# Refining a nanobody against translation initiation factor IF-1

A tyrosine, followed by two glycines in a loop, is the only aromatic residue of the binding site. Nearby strands supply leucines and isoleucines, bordered by acidic side chains. The target is translation initiation factor IF-1 from a Candidatus Parcubacteria bacterium, and the binder is a nanobody, numbered sequentially along its chain. All structures and binding effects here are computed, and none was measured.

Target sequence: MSNQDKEGKIILNGIVIESLPDTHFRVQLEDGAVLLAYMSGKMKYNRIRIYVGDKVEIELDSYGGKPKLIRRK

Starting nanobody: QVQLQESGGGLVQAGGSLRLSCAASGRTFNLLAMGWFRQAPGKEREFVAAVLWSGRSTYNADSVKGRFTISRDNAKNTVSLQMNSLKPEDTAVYYCAAILVSPSPSSYKFYWGQGTQVTVSS

Predicted complex (target, then binder):
């Protein structure tokens, strides 16, 4: 069984301000910065629905890439 | 494209304090956040603290909450970590990190410093 990724990750808080095709969302962080994030595979598998105004957590992996929306709060 | 220079590490007794600093230089146009990670011998690198660069929002790992304070100086692209009430388990190499987003907000990249050793003796 694979262990957790050993590189650091950061989890940021934001609010969804726009829903976009293909489970992408514009998310405004607490200080106003806006990220384009995509819904995690786990959330898609669990059929989680995300709406404008929802508070969410965004994961940034140290390997870079696209910001990932990992949790609705 | 971004260079990070850490300073402030060293040896301190338990209960003591240290202040780390990190300056970013180079192409910092799209700086999203700066922060600190640490790696103790035989352990995984872990998040410590970060601050968003367009505002004042800060984030701290539970293990350091209430003891460590991250702050920044936007004029100098510098982040500092005030470490109080240090414990032996805080012993680690501390790495400064800078997170930049591309001109499109669809991607990001981490840049790392070389690390600075913090050793807390009991």
């Amino acid at each position: 069984m694979s262990n957790q990724d050993k590189e650091g990750k950061i989890i940021l808080n934001g609010i969804v301000i726009e829903s976009l095709p293909d489970t992408h969302f514009r998310v405004q962080l607490e200080d106003g910065a806006v990220l384009l994030a995509y819904m995690s595979g786990k959330m898609k598998y669990n059929r989680i629905r995300i709406y404008v105004g929802d508070k969410v957590e965004i994961e940034l992996d140290s390997y870079g890439g696209k910001p990932k929306l990992i949790r609705r709060k | 494209q971004v260079q990070l220079q850490e300073s402030g590490g060293g040896l301190v007794q338990a209960g003591g304090s240290l202040r780390l600093s990190c300056a970013a230089s180079g192409r910092t146009f799209n700086l999203l956040a700066m922060g600190w990670f640490r790696q103790a011998p035989g352990k995984e690198r872990e998040f410590v603290a970060a601050v968003l660069w367009s505002g004042r929002s800060t984030y701290n790992a539970d293990s350091v909450k209430g003891r460590f304070t991250i702050s920044r100086d936007n004029a100098k692209n510098t982040v500092s970590l005030q470490m109080n009430s240090l414990k032996p388990e805080d012993t680690a190499v501390y790495y400064c990190a800078a997170i930049l987003v591309s001109p499109s907000p669809s991607s990001y990249k981490f840049y790392w410093g070389q690390g600075t050793q913090v050793t807390v003796s009991s």

Each step edits the working design, the best nanobody so far, and is compared with it.

## Step 1: R56K

The nanobody's Arg56, in CDR2, only grazes the target's Asp31. With lysine there, predicted binding is essentially unchanged, and the edit is not kept. Lys56 finds no lasting partner, so this marginal position probably accepts either basic residue.

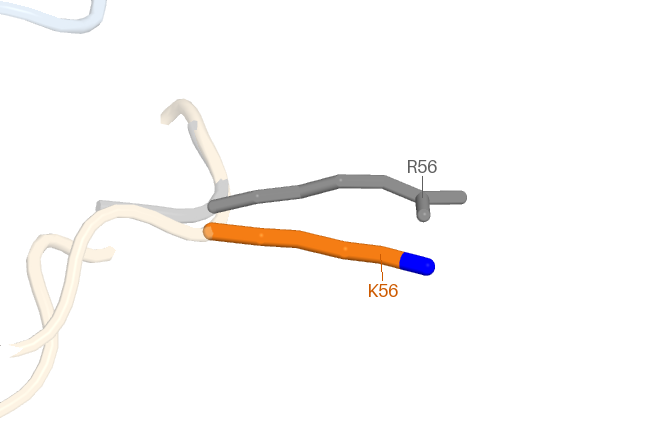
R56K, with the old side chain gray and the new one orange; target residues, blue in these close-ups, are too distant to appear here. These views use one predicted model apiece and draw its polar contacts as dashes; a bond that most other predictions lack is treated as absent in the text.

## Step 2: S54A

Ser54 in CDR2 hydrogen-bonds to the target's Asp31 through both backbone and side chain. The predicted effect of alanine is neutral, so serine stays. Ala54 rests against Asp31 without either bond, while the nanobody's Ser106 gains one to the target's Leu36 backbone. The lost bonds may be worth little, or may be offset.

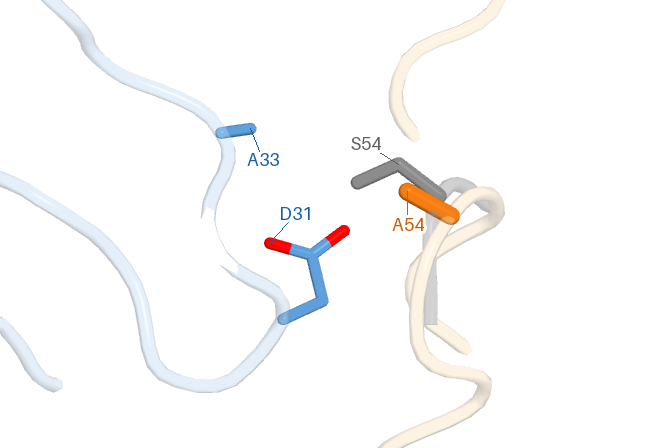
S54A beside the target's Asp31 and Ala33.

## Step 3: Y108D

Tyr108 in CDR3 lies against the target's Leu60, Asp61 and the stretch from Gly64 to Pro67. It hydrogen-bonds to the Asp61 backbone, and its own backbone pairs with that of Gly65. The aspartate variant is expected to be a much weaker binder and is dropped. It cannot be placed reliably on the target. Losing the ring and bringing a negative charge near Asp61 are plausible causes.

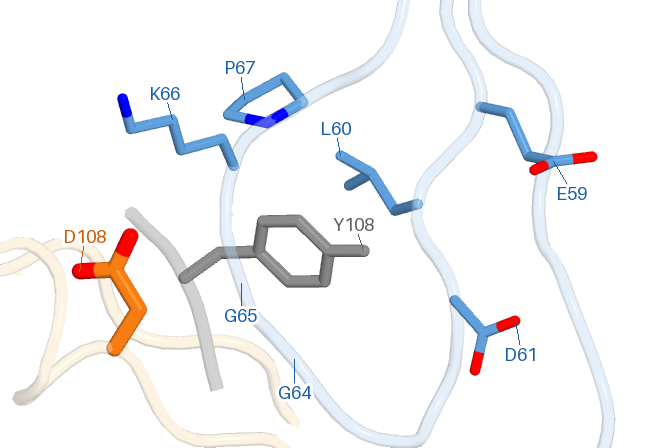
Y108D laid onto the earlier pose, with the target's Glu59 to Asp61 and Gly64 to Pro67.

## Step 4: S57N

Ser57 in CDR2 touches the target's Glu30 and hydrogen-bonds to it. Asparagine makes no appreciable difference to predicted binding and is not adopted. Asn57 keeps the contact without the bond, suggesting that this bond is dispensable.

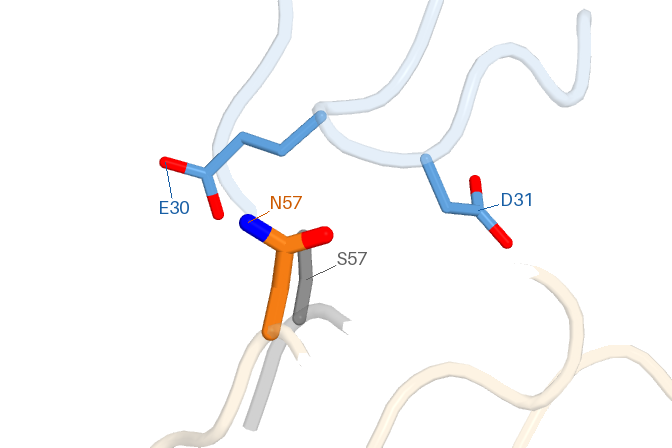
S57N near the target's Glu30 and Asp31.

## Step 5: L32N

Leu32 in CDR1 leans on the target's Leu35. The predicted effect of asparagine is negative, and leucine remains. Asn32 merely brushes the target's Asp31 and Ala33, and the nanobody's Ser54 loses its bonds to Asp31. A polar amide is probably a poor substitute in a leucine-to-leucine contact.

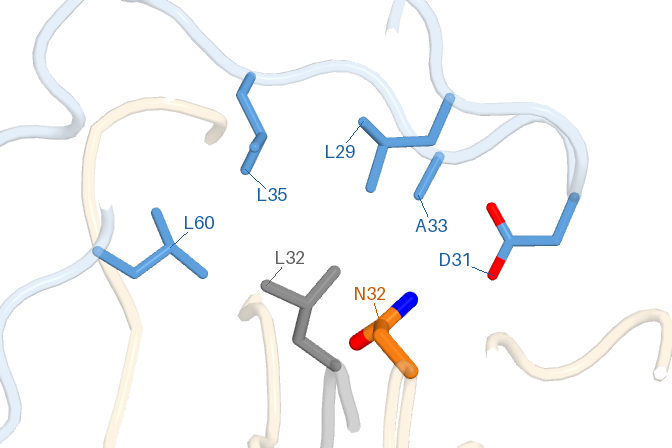
L32N with the target's Leu29, Asp31, Ala33, Leu35 and Leu60.

## Step 6: F110W

Phe110 in CDR3 covers the target's Leu60, Asp61 and Ser62. Tryptophan is expected to give a far weaker binder and is discarded. Trp110 keeps those contacts, reaches the target's Ile10 and bonds to the Asp61 backbone, but the nanobody's Tyr108 loses its backbone bond to Gly65. The larger ring may disturb the loop's fit, despite touching more of the target.

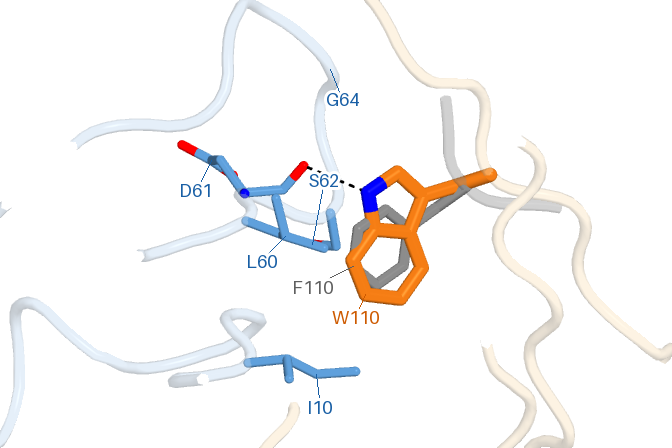
F110W with the target's Ile10, Leu60 to Ser62 and Gly64.

## Step 7: Y108S

Serine replaces the CDR3 tyrosine that spans the target's Leu60, Asp61 and Gly64 to Pro67. The result is expected to be a weaker binder, so Tyr108 stays. Ser108 retains only the Leu60 contact and the backbone bond to Gly65. The main chain can still pair, but the ring's broad coverage is probably missed.

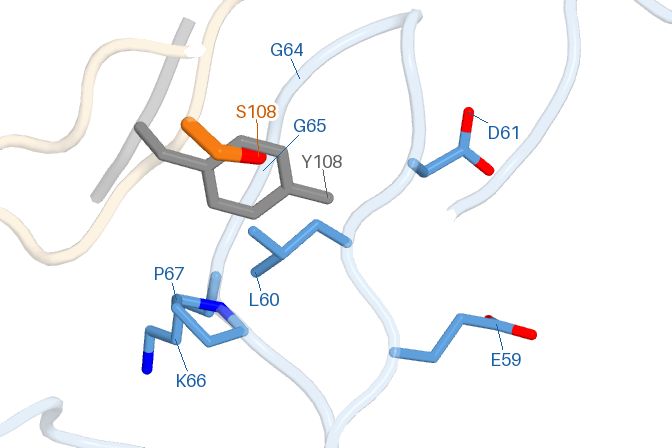
Y108S with the target's Glu59 to Asp61 and Gly64 to Pro67.

## Step 8: Y108R

Arginine takes the place of the same tyrosine, which bonds to the target's Asp61 and Gly65. The predicted effect is strongly negative, and the edit is rejected. No dependable binding arrangement emerges. A positive charge might seem suited to Asp61, but apparently cannot replace the ring's fit.

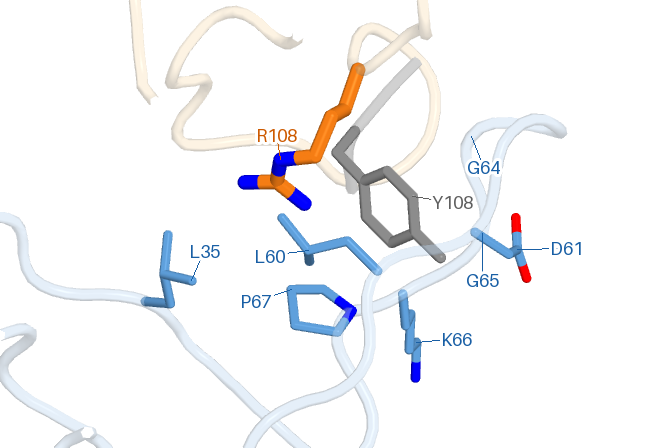
Y108R with the target's Leu35, Leu60, Asp61 and Gly64 to Pro67.

## Step 9: A50I

Ala50 in CDR2 sits just within reach of the target's Ile10. Predicted binding stays about level with isoleucine, and alanine is retained. Ile50 now presses on Ile10, as do the nanobody's Phe37 and Phe110. There seems to be room for the extra bulk, but no net reward.

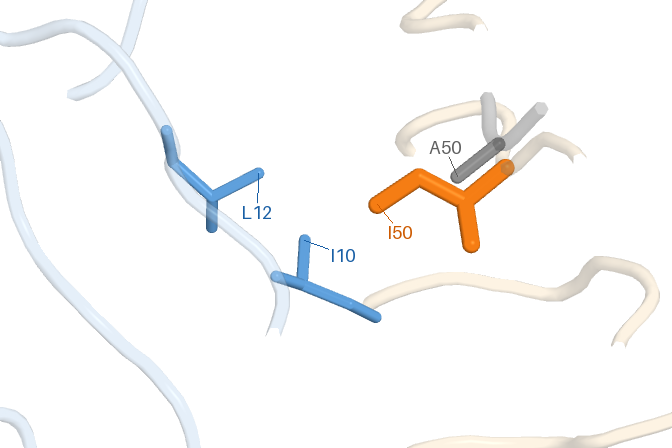
A50I beside the target's Ile10 and Leu12.

## Step 10: Y108W

Tryptophan puts a larger aromatic group where Tyr108 meets the target's Leu60 and glycine-containing loop. This variant is expected to be a much weaker binder and is set aside. Its position on the target is uncertain. Taken together, the four replacements suggest a need for tyrosine's particular shape and hydrogen bonding.

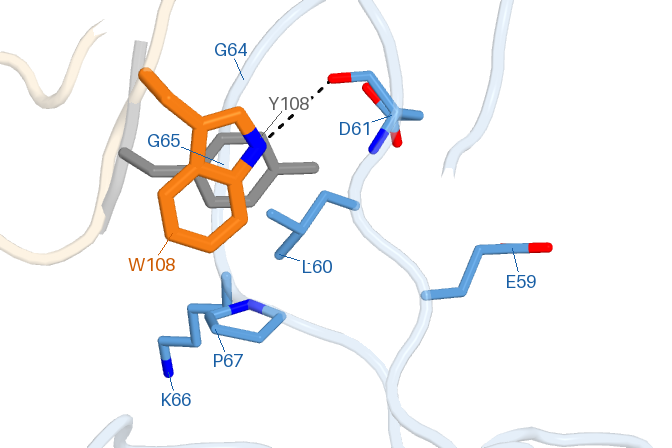
Y108W with the target's Glu59 to Asp61 and Gly64 to Pro67.

## Step 11: S57V/K109D

Ser57 in CDR2 bonds to the target's Glu30, while Lys109 in CDR3 only skims its Gly64. The double variant is expected to be a stronger binder and becomes the working design.

Val57 lies against both Glu30 and Asp31, and Asp109 remains peripheral. The nanobody's Phe37 and Ile99 gain contact with the target's Ile10, while Ser54 loses its bonds to Asp31. Added nonpolar contact or the charge reversal could help, but neither edit is tested alone.

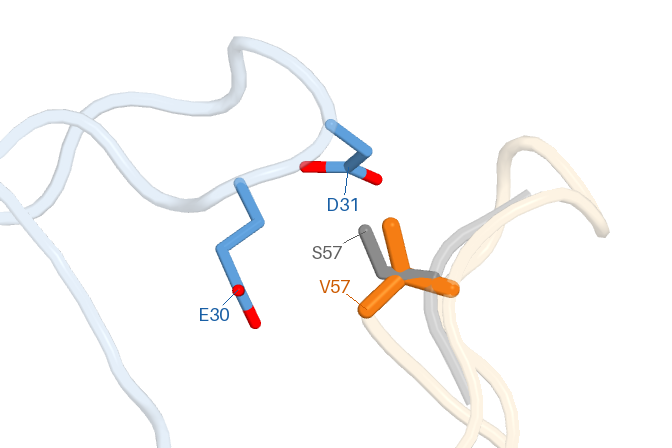
S57V beside the target's Glu30 and Asp31.

## Step 12: P105A

Pro105 in CDR3 forms a main-chain hydrogen bond with the target's Leu36. The predicted effect of alanine is positive, and it joins the working design. Ala105 keeps the bond and also meets the target's Leu35. Removing the proline ring may let the loop settle against this strand. A close approach of like charges, between the nanobody's Glu44 and the target's Glu7, also disappears.

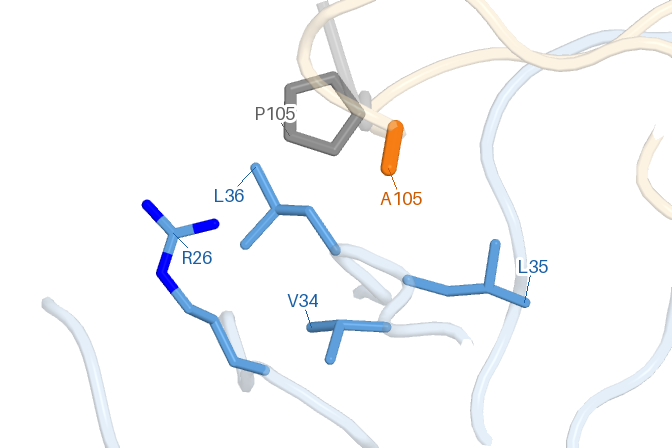
P105A with the target's Arg26 and Val34 to Leu36.

## Step 13: M34N

Met34 in CDR1 has no persistent contact with the target. With asparagine, the nanobody is expected to be a stronger binder, and the edit is carried forward. Asn34 has no such contact either, so its own contacts do not explain the gain. An indirect shift is possible, since the nanobody's Leu32, Phe37 and Leu52 now reach the target's Leu29, Ile10 and Leu12, respectively.

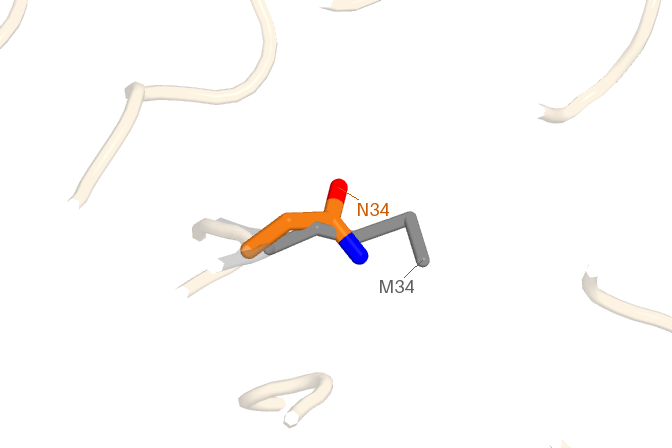
M34N, with no target residue near enough to draw.

## Step 14: L32V

Leu32 in CDR1 now touches the target's Leu29 as well as Leu35. Shortening it to valine has a negative predicted effect, so the edit is dropped. Val32 only grazes these leucines and the target's Leu12. Alongside the asparagine result, this suggests that the position needs both nonpolar character and reach.

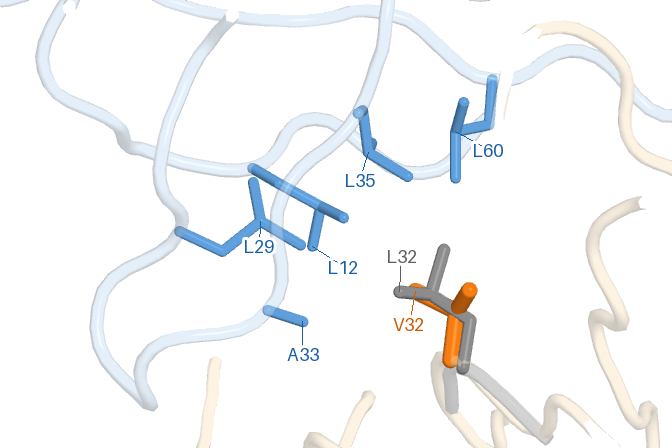
L32V with the target's Leu12, Leu29, Ala33, Leu35 and Leu60.

## Step 15: L52F/F110V

Leu52 in CDR2 contacts the target's Leu12 and Asp31, and Phe110 in CDR3 now spans its Ile10 and Leu60 to Ser62. The pair of edits is expected to give a far weaker binder, and neither is kept.

Phe52 adds contacts with the target's Leu29 and Glu30, but Val110 holds only Ser62. The nanobody's Phe47 and Ala50 also leave Ile10. Uncovering that hydrophobic patch is a likely cost, though this step cannot divide the blame.

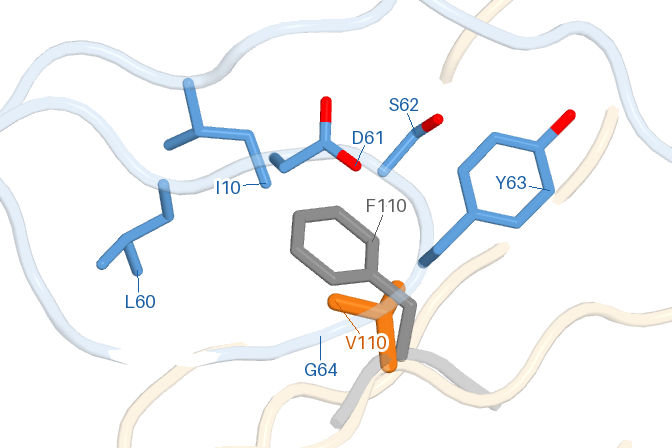
F110V with the target's Ile10 and Leu60 to Gly64.

## Step 16: L52Y

Tyrosine replaces the CDR2 leucine that lies between the target's Leu12 and Asp31. The predicted effect is negative, and Leu52 stays. Tyr52 touches the target's Leu29 and Asp31 but gives up Leu12. A bulky, flat ring may fit this spot less well than leucine.

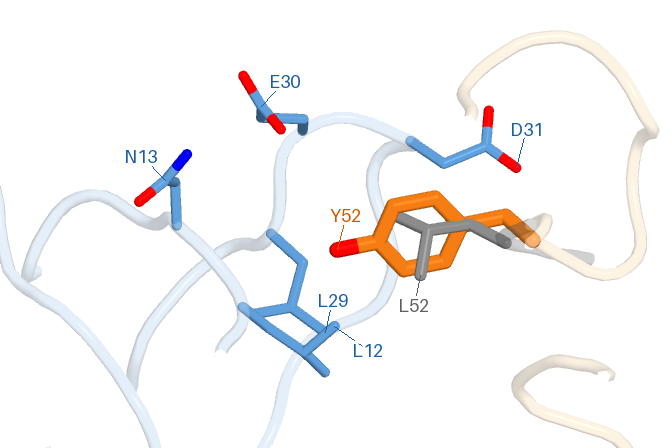
L52Y with the target's Leu12, Asn13 and Leu29 to Asp31.

## Step 17: F110V

This time valine alone replaces Phe110, which covers the target's Ile10 and Leu60 to Ser62. The variant is expected to be a weaker binder and is not retained. Val110 again touches only Ser62, and a new bond from the nanobody's Trp112 to that residue's backbone does not compensate. Valine seems too small here, and tryptophan too large. The steeper predicted loss in step 15 suggests that L52F added a cost there.

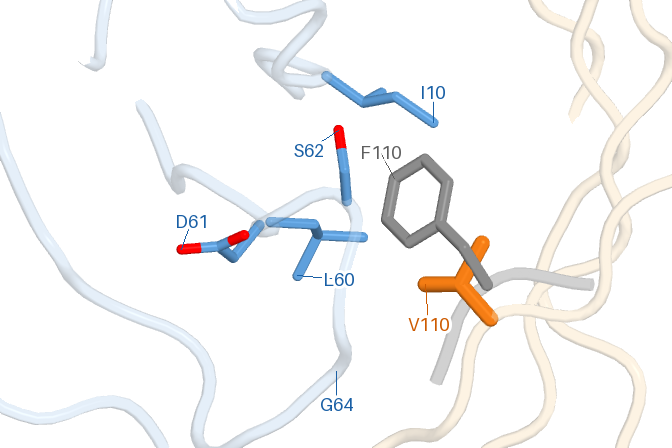
F110V with the target's Ile10, Leu60 to Ser62 and Gly64.

## Step 18: Y59N

Tyr59 in CDR2 rests on the target's Leu12 and hydrogen-bonds to its Asn13 backbone and Glu30. Asparagine has a negative predicted effect, so tyrosine remains. Asn59 bonds to the target's Ile11 backbone instead, and the nanobody's Leu52 and Val57 lose contacts. That bond probably cannot replace a ring that both covers a leucine and reaches polar partners.

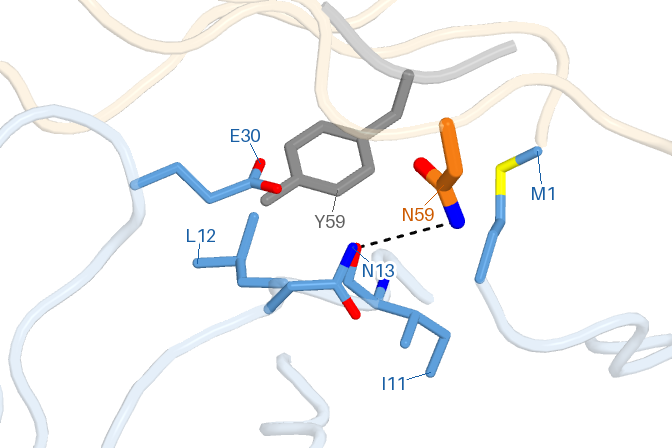
Y59N with the target's Met1, Ile11 to Asn13 and Glu30.

## What this target wants from a binder

The best design carries M34N/S57V/P105A/K109D. It is expected to be a much stronger binder than the starting nanobody, and its interface is modelled with confidence.

Final nanobody: QVQLQESGGGLVQAGGSLRLSCAASGRTFNLLANGWFRQAPGKEREFVAAVLWSGRVTYNADSVKGRFTISRDNAKNTVSLQMNSLKPEDTAVYYCAAILVSPSASSYDFYWGQGTQVTVSS

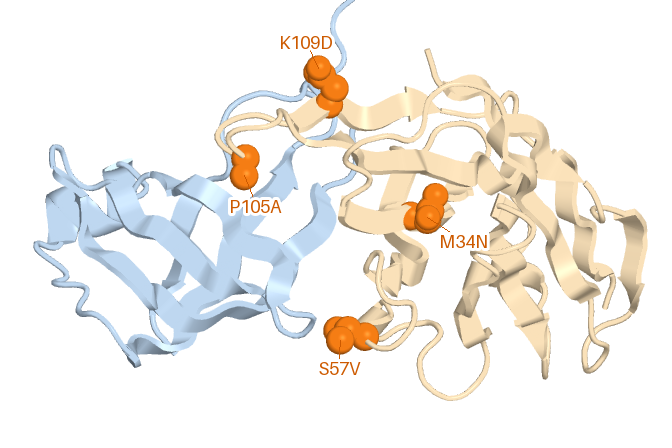
The final complex, with the target pale blue, the nanobody pale orange and the changed side chains as orange spheres.

The predictions favor two closely fitted aromatics in CDR3: Tyr108 along the target's Leu60, Asp61 and Gly64 to Pro67, and Phe110 over its Ile10 and Leu60 to Ser62. They also favor the nanobody's Leu32 against the target's Leu29 and Leu35, and its Leu52 and Tyr59 around the target's Leu12.

Alanine is preferred to proline at nanobody position 105, where the backbone pairs with the target's Leu36. Val57 and Asp109 are supported only as a pair, and Asn34 appears to act indirectly. Nanobody positions 50, 54 and 56 tolerate the replacements tried.

The predictions argue against placing a charge at nanobody position 108, enlarging the side chains at 52, 108 or 110, or shortening those at 32, 59, 108 or 110. Here, a good fit appears to matter more than extra contacts.